# Mutating an antibody Fv against a DUF1653 domain-containing protein

The target is a DUF1653 domain-containing protein from Cytophagales.

Target sequence: MNQKDYLVKATNNKDYNIRLCEILATGSETEACDKIYIIYKTPEGEYLKRVKHFHPMSGAPDVTYEIISSKEFAHYQQQKLI

Starting Fv, numbered sequentially along each chain: VH: EVQLQESGPSLVKPSQTLSLTCSVTGDSITNQFLSWIRKFPGNKLEYMGYISSRGNTNYHPSLKSRISITRDTSKNQYYLQLNSVTTEDTATYYCASIVDLVWGAGTTVTVSS VL: DIVLTQSPATLSVTPGDSVSLSCRASQSIDDDFHWYQQKSHESPRLLIKYVYYLNSGIPSRFSGSGSGTDFTLSINSVETEDFGMYFCQQELSEIQTFGGGTKLEIK

Structure prediction before any mutation:
């Protein structure tokens, strides 16, 4: 079946179609709360970071999307290459 | 890369505590979220709970009175304890990484007299 | 709990047929949704992660689509090794749930 768009809104207020993206990396972070992240590559060459936030004592986790710089992405790559 | 292996007894008597270990290689468990999942006879899968990278636990409400998920970061292992088992707890038990979506091979546990 | 309802329960096909397996959620979920294959006496095998993304080593005849409450696993030209059980999984809430499965069997 043809699915045209699957749009998410990033913190820069732009919409991104994640079906058109590639997954570059996944991992976890613990700053402030437990987090699971995915870093996508957009068709335009941007780095889109999805973060699932696991808050103690609250219900469902929440998800945010943020564009990160290539410098910031390189930091995540370095952590993975230990 | 990340690899998971369950271990523990294959037979447990009713009313006893089921204890399983999940051994992890290829990553530190401080970078992982780990779920315990079981498959009943008849192929139904049930989420039991997880333990986060920070060590916070989340348990399925149907099990929370008798389940405990713990870890030992120095051994890079996770543990499942399920108290007061009955024959209805007979299942194949899996550990699975939420971050990497990798499953262990599973270990079959029979609860029987 | 979010209930995942898979349909059909059984799908009988001939190798070479193209098929679609359905998974419906009781409420809207994000892209924390995965498809697994499980053959007799084996552990679950991840096919499609995050709705759309083919897992490493999975043949390209498998694809995933959907959003919200309706999700589909498609197999283009079923091969004999594809017969077995298929499960959907959601992770939106802290309580993961699985569908009841679809059995793909030879006609």
């Amino acid at each position: 079946m043809n699915q045209k768009d699957y749009l998410v809104k990033a913190t820069n207020n732009k919409d991104y179609n994640i079906r058109l993206c590639e997954i570059l990396a996944t991992g976890s972070e613990t700053e402030a709360c437990d987090k699971i992240y995915i870093i996508y590559k957009t068709p335009e060459g941007e780095y889109l970071k999805r973060v699932k936030h696991f808050h103690p004592m609250s219900g469902a986790p929440d998800v945010t999307y943020e564009i990160i710089s290539s410098k910031e992405f390189a930091h995540y790559q370095q952590q993975k290459l230990i | 890369e990340v690899q998971l292996q369950e271990s523990g007894p294959s037979l447990v008597k009713p009313s006893q505590t089921l204890s399983l270990t999940c051994s992890v290689t290829g990553d530190s468990i401080t970078n992982q979220f780990l779920s315990w999942i079981r498959k009943f006879p008849g192929n139904k899968l049930e989420y039991m709970g997880y333990i986060s990278s920070r060590g916070n636990t989340n348990y399925h409400p149907s099990l929370k009175s008798r389940i405990s998920i713990t870890r030992d970061t120095s051994k890079n292992q996770y543990y499942l304890q399920l108290n007061s088992v009955t024959t209805e707890d007979t299942a194949t038990y899996y550990c699975a990484s939420i971050v990497d979506l990798v499953w262990g091979a599973g270990t079959t546990v029979t609860v029987s007299s | 709990d979010i209930v995942l309802t898979q349909s059909p329960a059984t799908l009988s096909v001939t190798p070479g047929d193209s098929v679609s397996l359905s998974c419906r959620a009781s409420q809207s979920i994000d892209d924390d949704f995965h498809w697994y294959q499980q053959k007799s006496h084996e552990s679950p095998r991840l096919l499609i992660k995050y709705v759309y993304y083919l897992n490493s080593g999975i043949p390209s005849r498998f694809s995933g689509s959907g959003s919200g409450t309706d999700f589909t696993l498609s197999i283009n030209s079923v091969e004999t090794e594809d017969f077995g059980m298929y499960f959907c999984q959601q992770e939106l809430s802290e309580i993961q749930t699985f569908g009841g499965g679809t059995k793909l069997e030879i006609k």

All structures here are computed, so every effect on binding is a prediction, not a measurement.

## Light Tyr53Leu

Light Tyr53, in CDR-L2, hydrogen-bonds to the backbone of target Ile18 and lies against Glu22, Ile23 and Tyr40. After Tyr53Leu, the binder is predicted to bind much as before.

Leucine retains only the Ile23 contact. Elsewhere some contacts lapse, but light Asp30 and Asp31 gain salt bridges to target Lys52 and Arg19, respectively, which may compensate. The starting design remains the parent sequence.

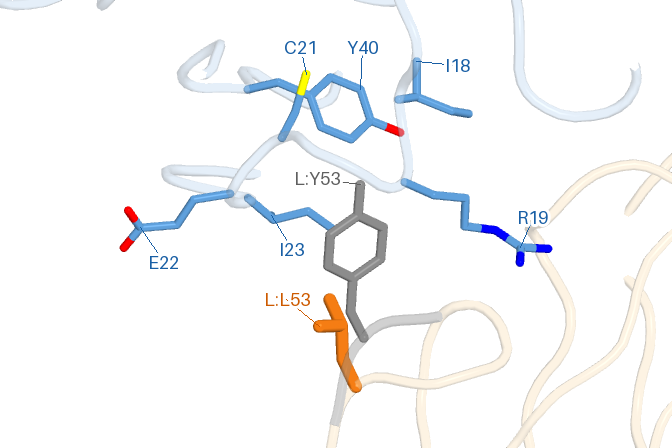
Light Tyr53Leu near target Ile18, Glu22, Ile23 and Tyr40, with the old side chain gray, the new one orange and target residues blue. Only one of the repeated predictions is pictured each time, with dashes for its possible hydrogen bonds; the text follows the consensus of the predictions, so the two can differ.

## Heavy Phe33Tyr

Heavy Phe33, in CDR-H1, rests against target Asp34, Lys35, Ile36 and Phe54. If it becomes tyrosine, the binder is expected to bind far worse.

The mutant cannot be placed reliably on the target, so there are no new contacts to interpret. Tyrosine adds only a hydroxyl, which suggests that this partly hydrophobic site lacks room or a partner for it. Phenylalanine stays.

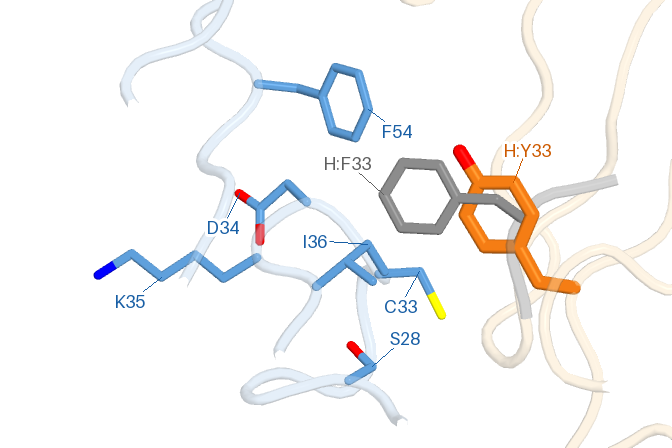
Heavy Phe33Tyr beside target Asp34, Lys35, Ile36 and Phe54.

## Light Ser93Ala

Light Ser93, in CDR-L3, only grazes target Pro61. The prediction for the Ser93Ala mutant is about the same binding.

Alanine makes no consistent contact with the target, and the hydroxyl it removes probably contributed little. The parent sequence is unchanged.

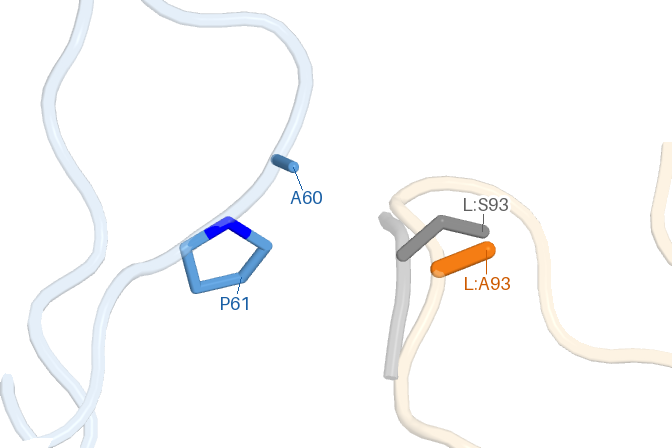
Light Ser93Ala near target Ala60 and Pro61.

## Heavy Ser53Pro

Heavy Ser53, in CDR-H2, hydrogen-bonds to target Ser28 and, through its backbone, to Asp34. After Ser53Pro, the modeled binder holds the target more tightly.

Proline gives up these bonds and settles against target Thr30 and Asp34, while heavy Arg54 loses its bond to the backbone of target Ala32. The ring's fit, or its stiffening of the loop, may outweigh these losses. This mutant becomes the parent sequence.

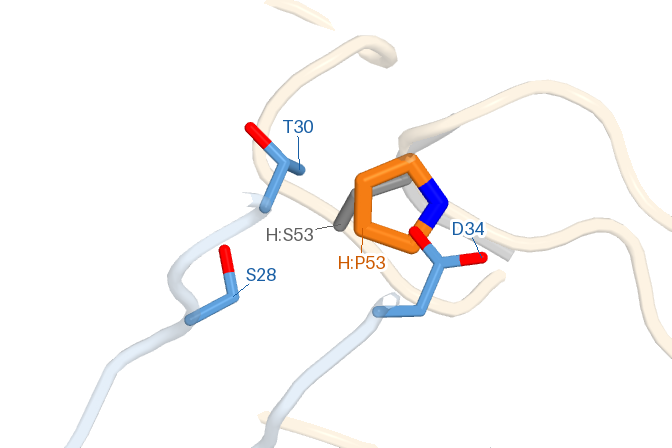
Heavy Ser53Pro with target Ser28, Thr30 and Asp34.

## Light Asp31Thr + Tyr52Trp

Light Asp31, in CDR-L1, touches target Ile18, hydrogen-bonds to Tyr40 and forms a salt bridge with Arg50. Light Tyr52, in CDR-L2, lies against target Tyr6, Ile18 and Arg19. If both mutations are made, the binder is predicted to bind better.

Thr31 trades the aspartate's contacts for packing against target Tyr6, which light Asp30 now also touches and hydrogen-bonds to. Trp52 meets the same residues as tyrosine did, with a larger ring. Fuller coverage of this patch may explain the gain, but neither mutation can be credited alone. Both enter the parent sequence.

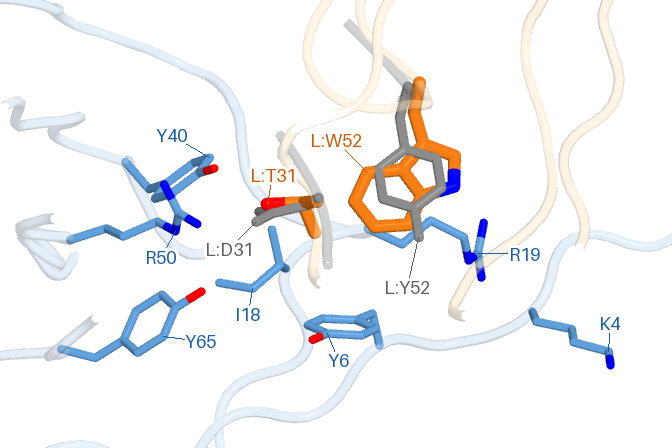
Light Asp31Thr + Tyr52Trp among target Tyr6, Ile18, Arg19, Tyr40 and Arg50.

## Light Tyr53Asn

Light Tyr53 now hydrogen-bonds to the backbones of target Ile18 and Cys21 and lies along Cys21, Glu22, Ile23 and Tyr40. For the Tyr53Asn mutant, computed binding is about the same.

Asparagine, like leucine, reaches only Ile23, and light Asp30 stops packing against target Tyr6. The tyrosine's extensive contacts apparently add less than their appearance suggests. It nevertheless stays in the parent sequence.

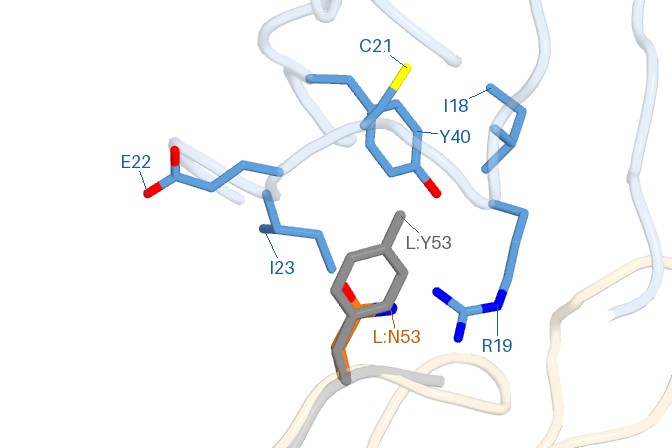
Light Tyr53Asn near target Ile18, Cys21, Glu22, Ile23 and Tyr40.

## Light Asp32Leu

Light Asp32, in CDR-L1, forms salt bridges with target Arg50 and Lys52. After Asp32Leu, the binder is predicted to bind more loosely.

Leucine lies against Arg50 without pairing with its charge. Light Glu94 leaves target Pro61, and some new packing appears elsewhere. A bulky hydrophobic group may be ill suited to this positively charged patch. Aspartate is retained.

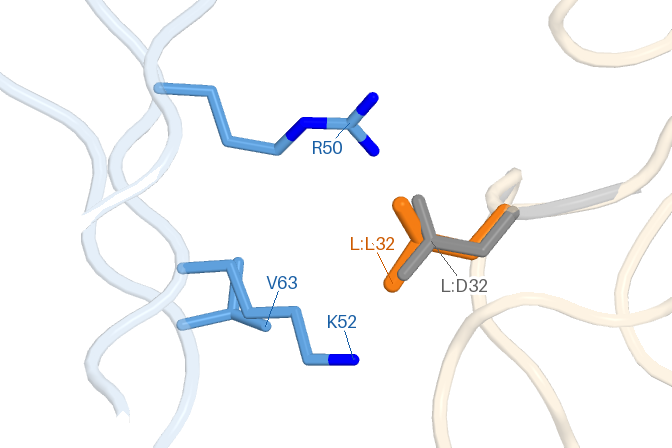
Light Asp32Leu facing target Arg50 and Lys52.

## Light Leu92Ser

Light Leu92, in CDR-L3, makes only glancing contact with target Lys52, Pro61 and Val63. If it becomes serine, the binder is expected to bind better.

Serine still brushes Lys52 and Pro61, while light Asp30 loses its hold on target Tyr6 and light Glu94 moves off target Pro61. The contacts do not explain the gain, although a small polar residue may suit this position better than a poorly buried leucine. The mutation joins the parent sequence.

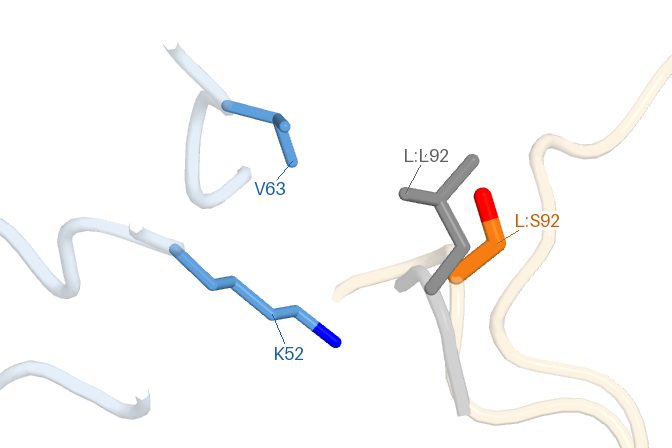
Light Leu92Ser near target Lys52 and Val63.

## Heavy Pro53Ala + Asp100Glu

Heavy Pro53 sits against target Thr30 and Asp34, and heavy Asp100, in CDR-H3, just reaches target Thr26. This double mutant is predicted to bind about as well as the parent sequence.

Ala53 loses the proline's packing but restores the backbone hydrogen bond to target Asp34. The longer Glu100 forms a salt bridge with target Lys80. The mutations may each be neutral or may cancel, and neither is carried forward.

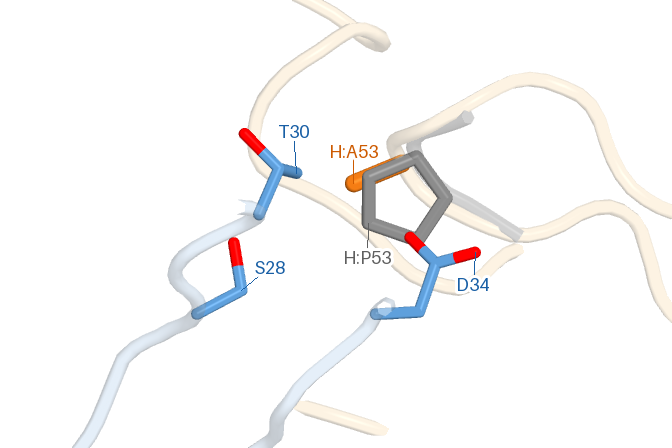
Heavy Pro53Ala with target Ser28, Thr30 and Asp34.

## Heavy Ser52Thr

Heavy Ser52, in CDR-H2, touches and hydrogen-bonds to target Asp34. After Ser52Thr, predicted binding is essentially unchanged.

Threonine preserves these interactions, presumably because it also offers the carboxylate a hydroxyl. Heavy Phe33 gains contact with target Ser28, and light Glu94 with target Ala60, to no evident benefit. Serine stays.

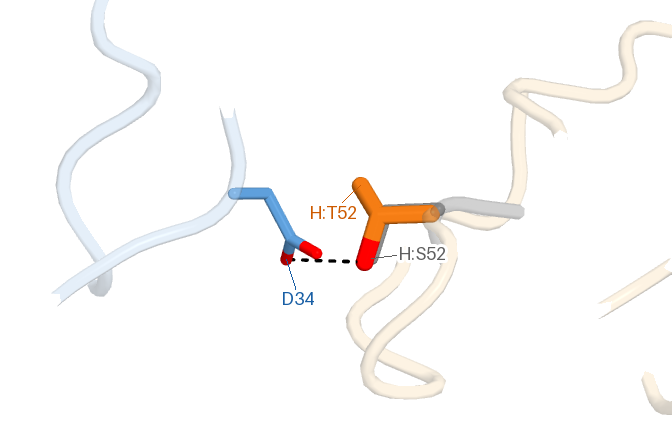
Heavy Ser52Thr beside target Asp34.

## Light Asp32Gly

Light Asp32 still pairs with target Arg50 and Lys52. If it becomes glycine, the binder is expected to bind about equally well.

Glycine scarcely reaches Arg50, but light Glu91 takes up a salt bridge with target Lys52, and heavy Ile98 and light Glu94 add packing. Since glycine also removes the charge, lost salt bridges alone cannot explain the leucine result. Leucine's bulk, or the absence of a replacement bridge, is a likelier cause. The parent sequence keeps aspartate.

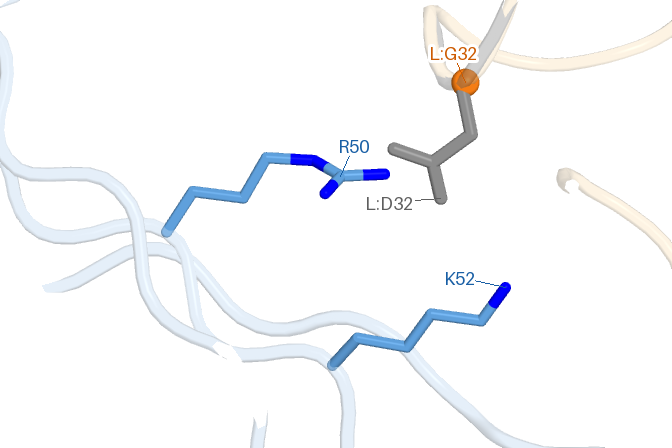
Light Asp32Gly facing target Arg50 and Lys52.

## Light Ile29Pro

Light Ile29, in CDR-L1, has only marginal contact with target Tyr6. The Ile29Pro mutant is predicted to bind about the same.

Proline has no lasting target contact, while light Asp30 regains its hydrogen bond to Tyr6. This position seems to contribute little directly, and isoleucine remains.

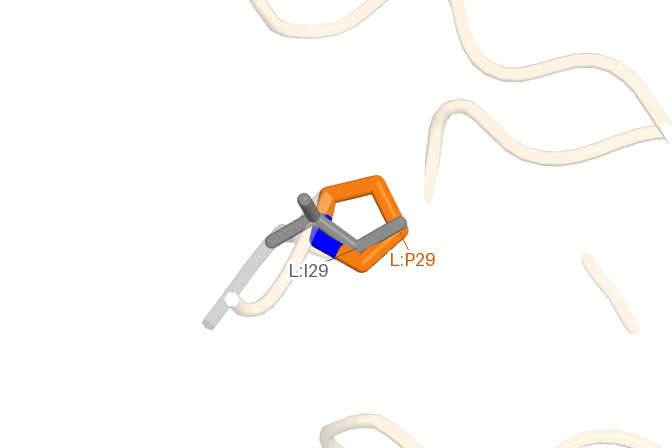
Light Ile29Pro, with no target residue close enough to be drawn.

## Heavy Arg54Gln

Heavy Arg54, in CDR-H2, lies along target Thr30, Cys33 and Asp34. It hydrogen-bonds to the backbone of Thr30 and, through its own backbone, to Asp34. After Arg54Gln, the modeled binder binds much as before.

Glutamine keeps everything except the Cys33 contact, so the positive charge appears dispensable. The mutation is not adopted.

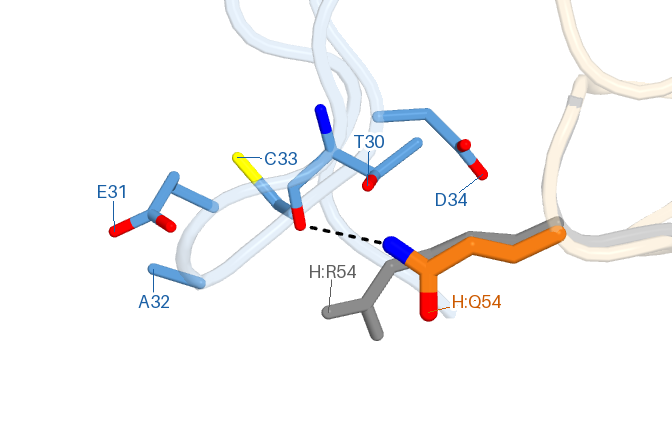
Heavy Arg54Gln along target Thr30, Cys33 and Asp34.

## Light Glu94Gln

Light Glu94, in CDR-L3, rests against target Gly59. If it becomes glutamine, the binder is expected to bind equally well.

Glutamine has nearly the same shape and makes the same contact, which probably needs no charge. The parent sequence retains glutamate.

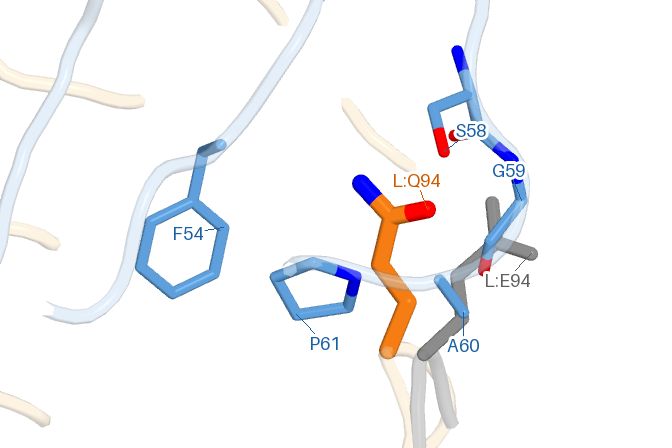
Light Glu94Gln near target Gly59, Ala60 and Pro61.

## Heavy Arg54Leu

Heavy Arg54 again starts against target Thr30, Cys33 and Asp34, hydrogen-bonded to Thr30 and Asp34. For the Arg54Leu mutant, the prediction is about the same binding.

Leucine loses the Thr30 hydrogen bond but keeps the packing and the backbone bond to Asp34. With the glutamine result, this suggests that the backbone and side-chain carbons matter more than the polar tip. Arginine stays.

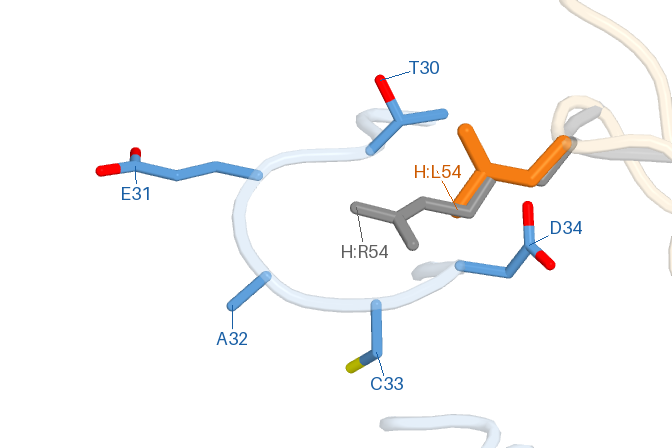
Heavy Arg54Leu along target Thr30, Cys33 and Asp34.

## Light Ser92Thr

Light Ser92 lightly touches target Lys52 and Pro61. After Ser92Thr, the binder is predicted to bind as before.

Threonine skims only Lys52. Its similar performance fits a preference for a small polar residue here. Serine is kept.

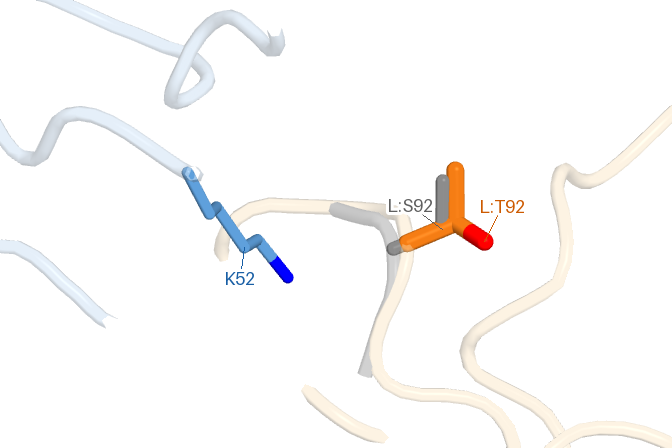
Light Ser92Thr near target Lys52.

## What this target wants from a binder

The best design carries heavy Ser53Pro and light Asp31Thr + Tyr52Trp + Leu92Ser. It is predicted to bind far better than the starting design, with a confidently modeled interface.

Final sequence: VH: EVQLQESGPSLVKPSQTLSLTCSVTGDSITNQFLSWIRKFPGNKLEYMGYISPRGNTNYHPSLKSRISITRDTSKNQYYLQLNSVTTEDTATYYCASIVDLVWGAGTTVTVSS VL: DIVLTQSPATLSVTPGDSVSLSCRASQSIDTDFHWYQQKSHESPRLLIKYVWYLNSGIPSRFSGSGSGTDFTLSINSVETEDFGMYFCQQESSEIQTFGGGTKLEIK

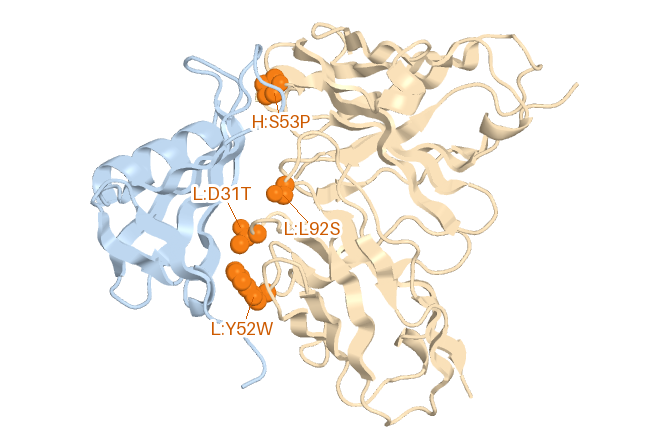
The final complex, with the target pale blue, the binder pale orange and side chains that differ from the start as orange spheres.

On the heavy chain, the predictions favor Phe33 against target Ile36 and Phe54. Target Asp34 is met by a small hydroxyl-bearing residue at heavy 52, by Asn56 and by the backbone of heavy 54, where arginine, glutamine and leucine serve about equally. Proline is preferred to serine at heavy 53.

On the light chain, they favor Thr31 and Trp52 together at the patch around target Tyr6, Ile18 and Arg19, and serine or threonine at 92. Light Asp32 complements target Arg50 and Lys52, although glycine is tolerated. Light 29, 53, 93 and 94 accept the substitutions tried. Heavy Asn31, Tyr50 and Val99 and light Tyr50 also line the interface, but their preferences are untested.

The predictions argue most strongly against tyrosine at heavy 33, and also against leucine at light 32 or 92. Extra hydrogen bonds and salt bridges do not, by themselves, mark a design with better predicted binding.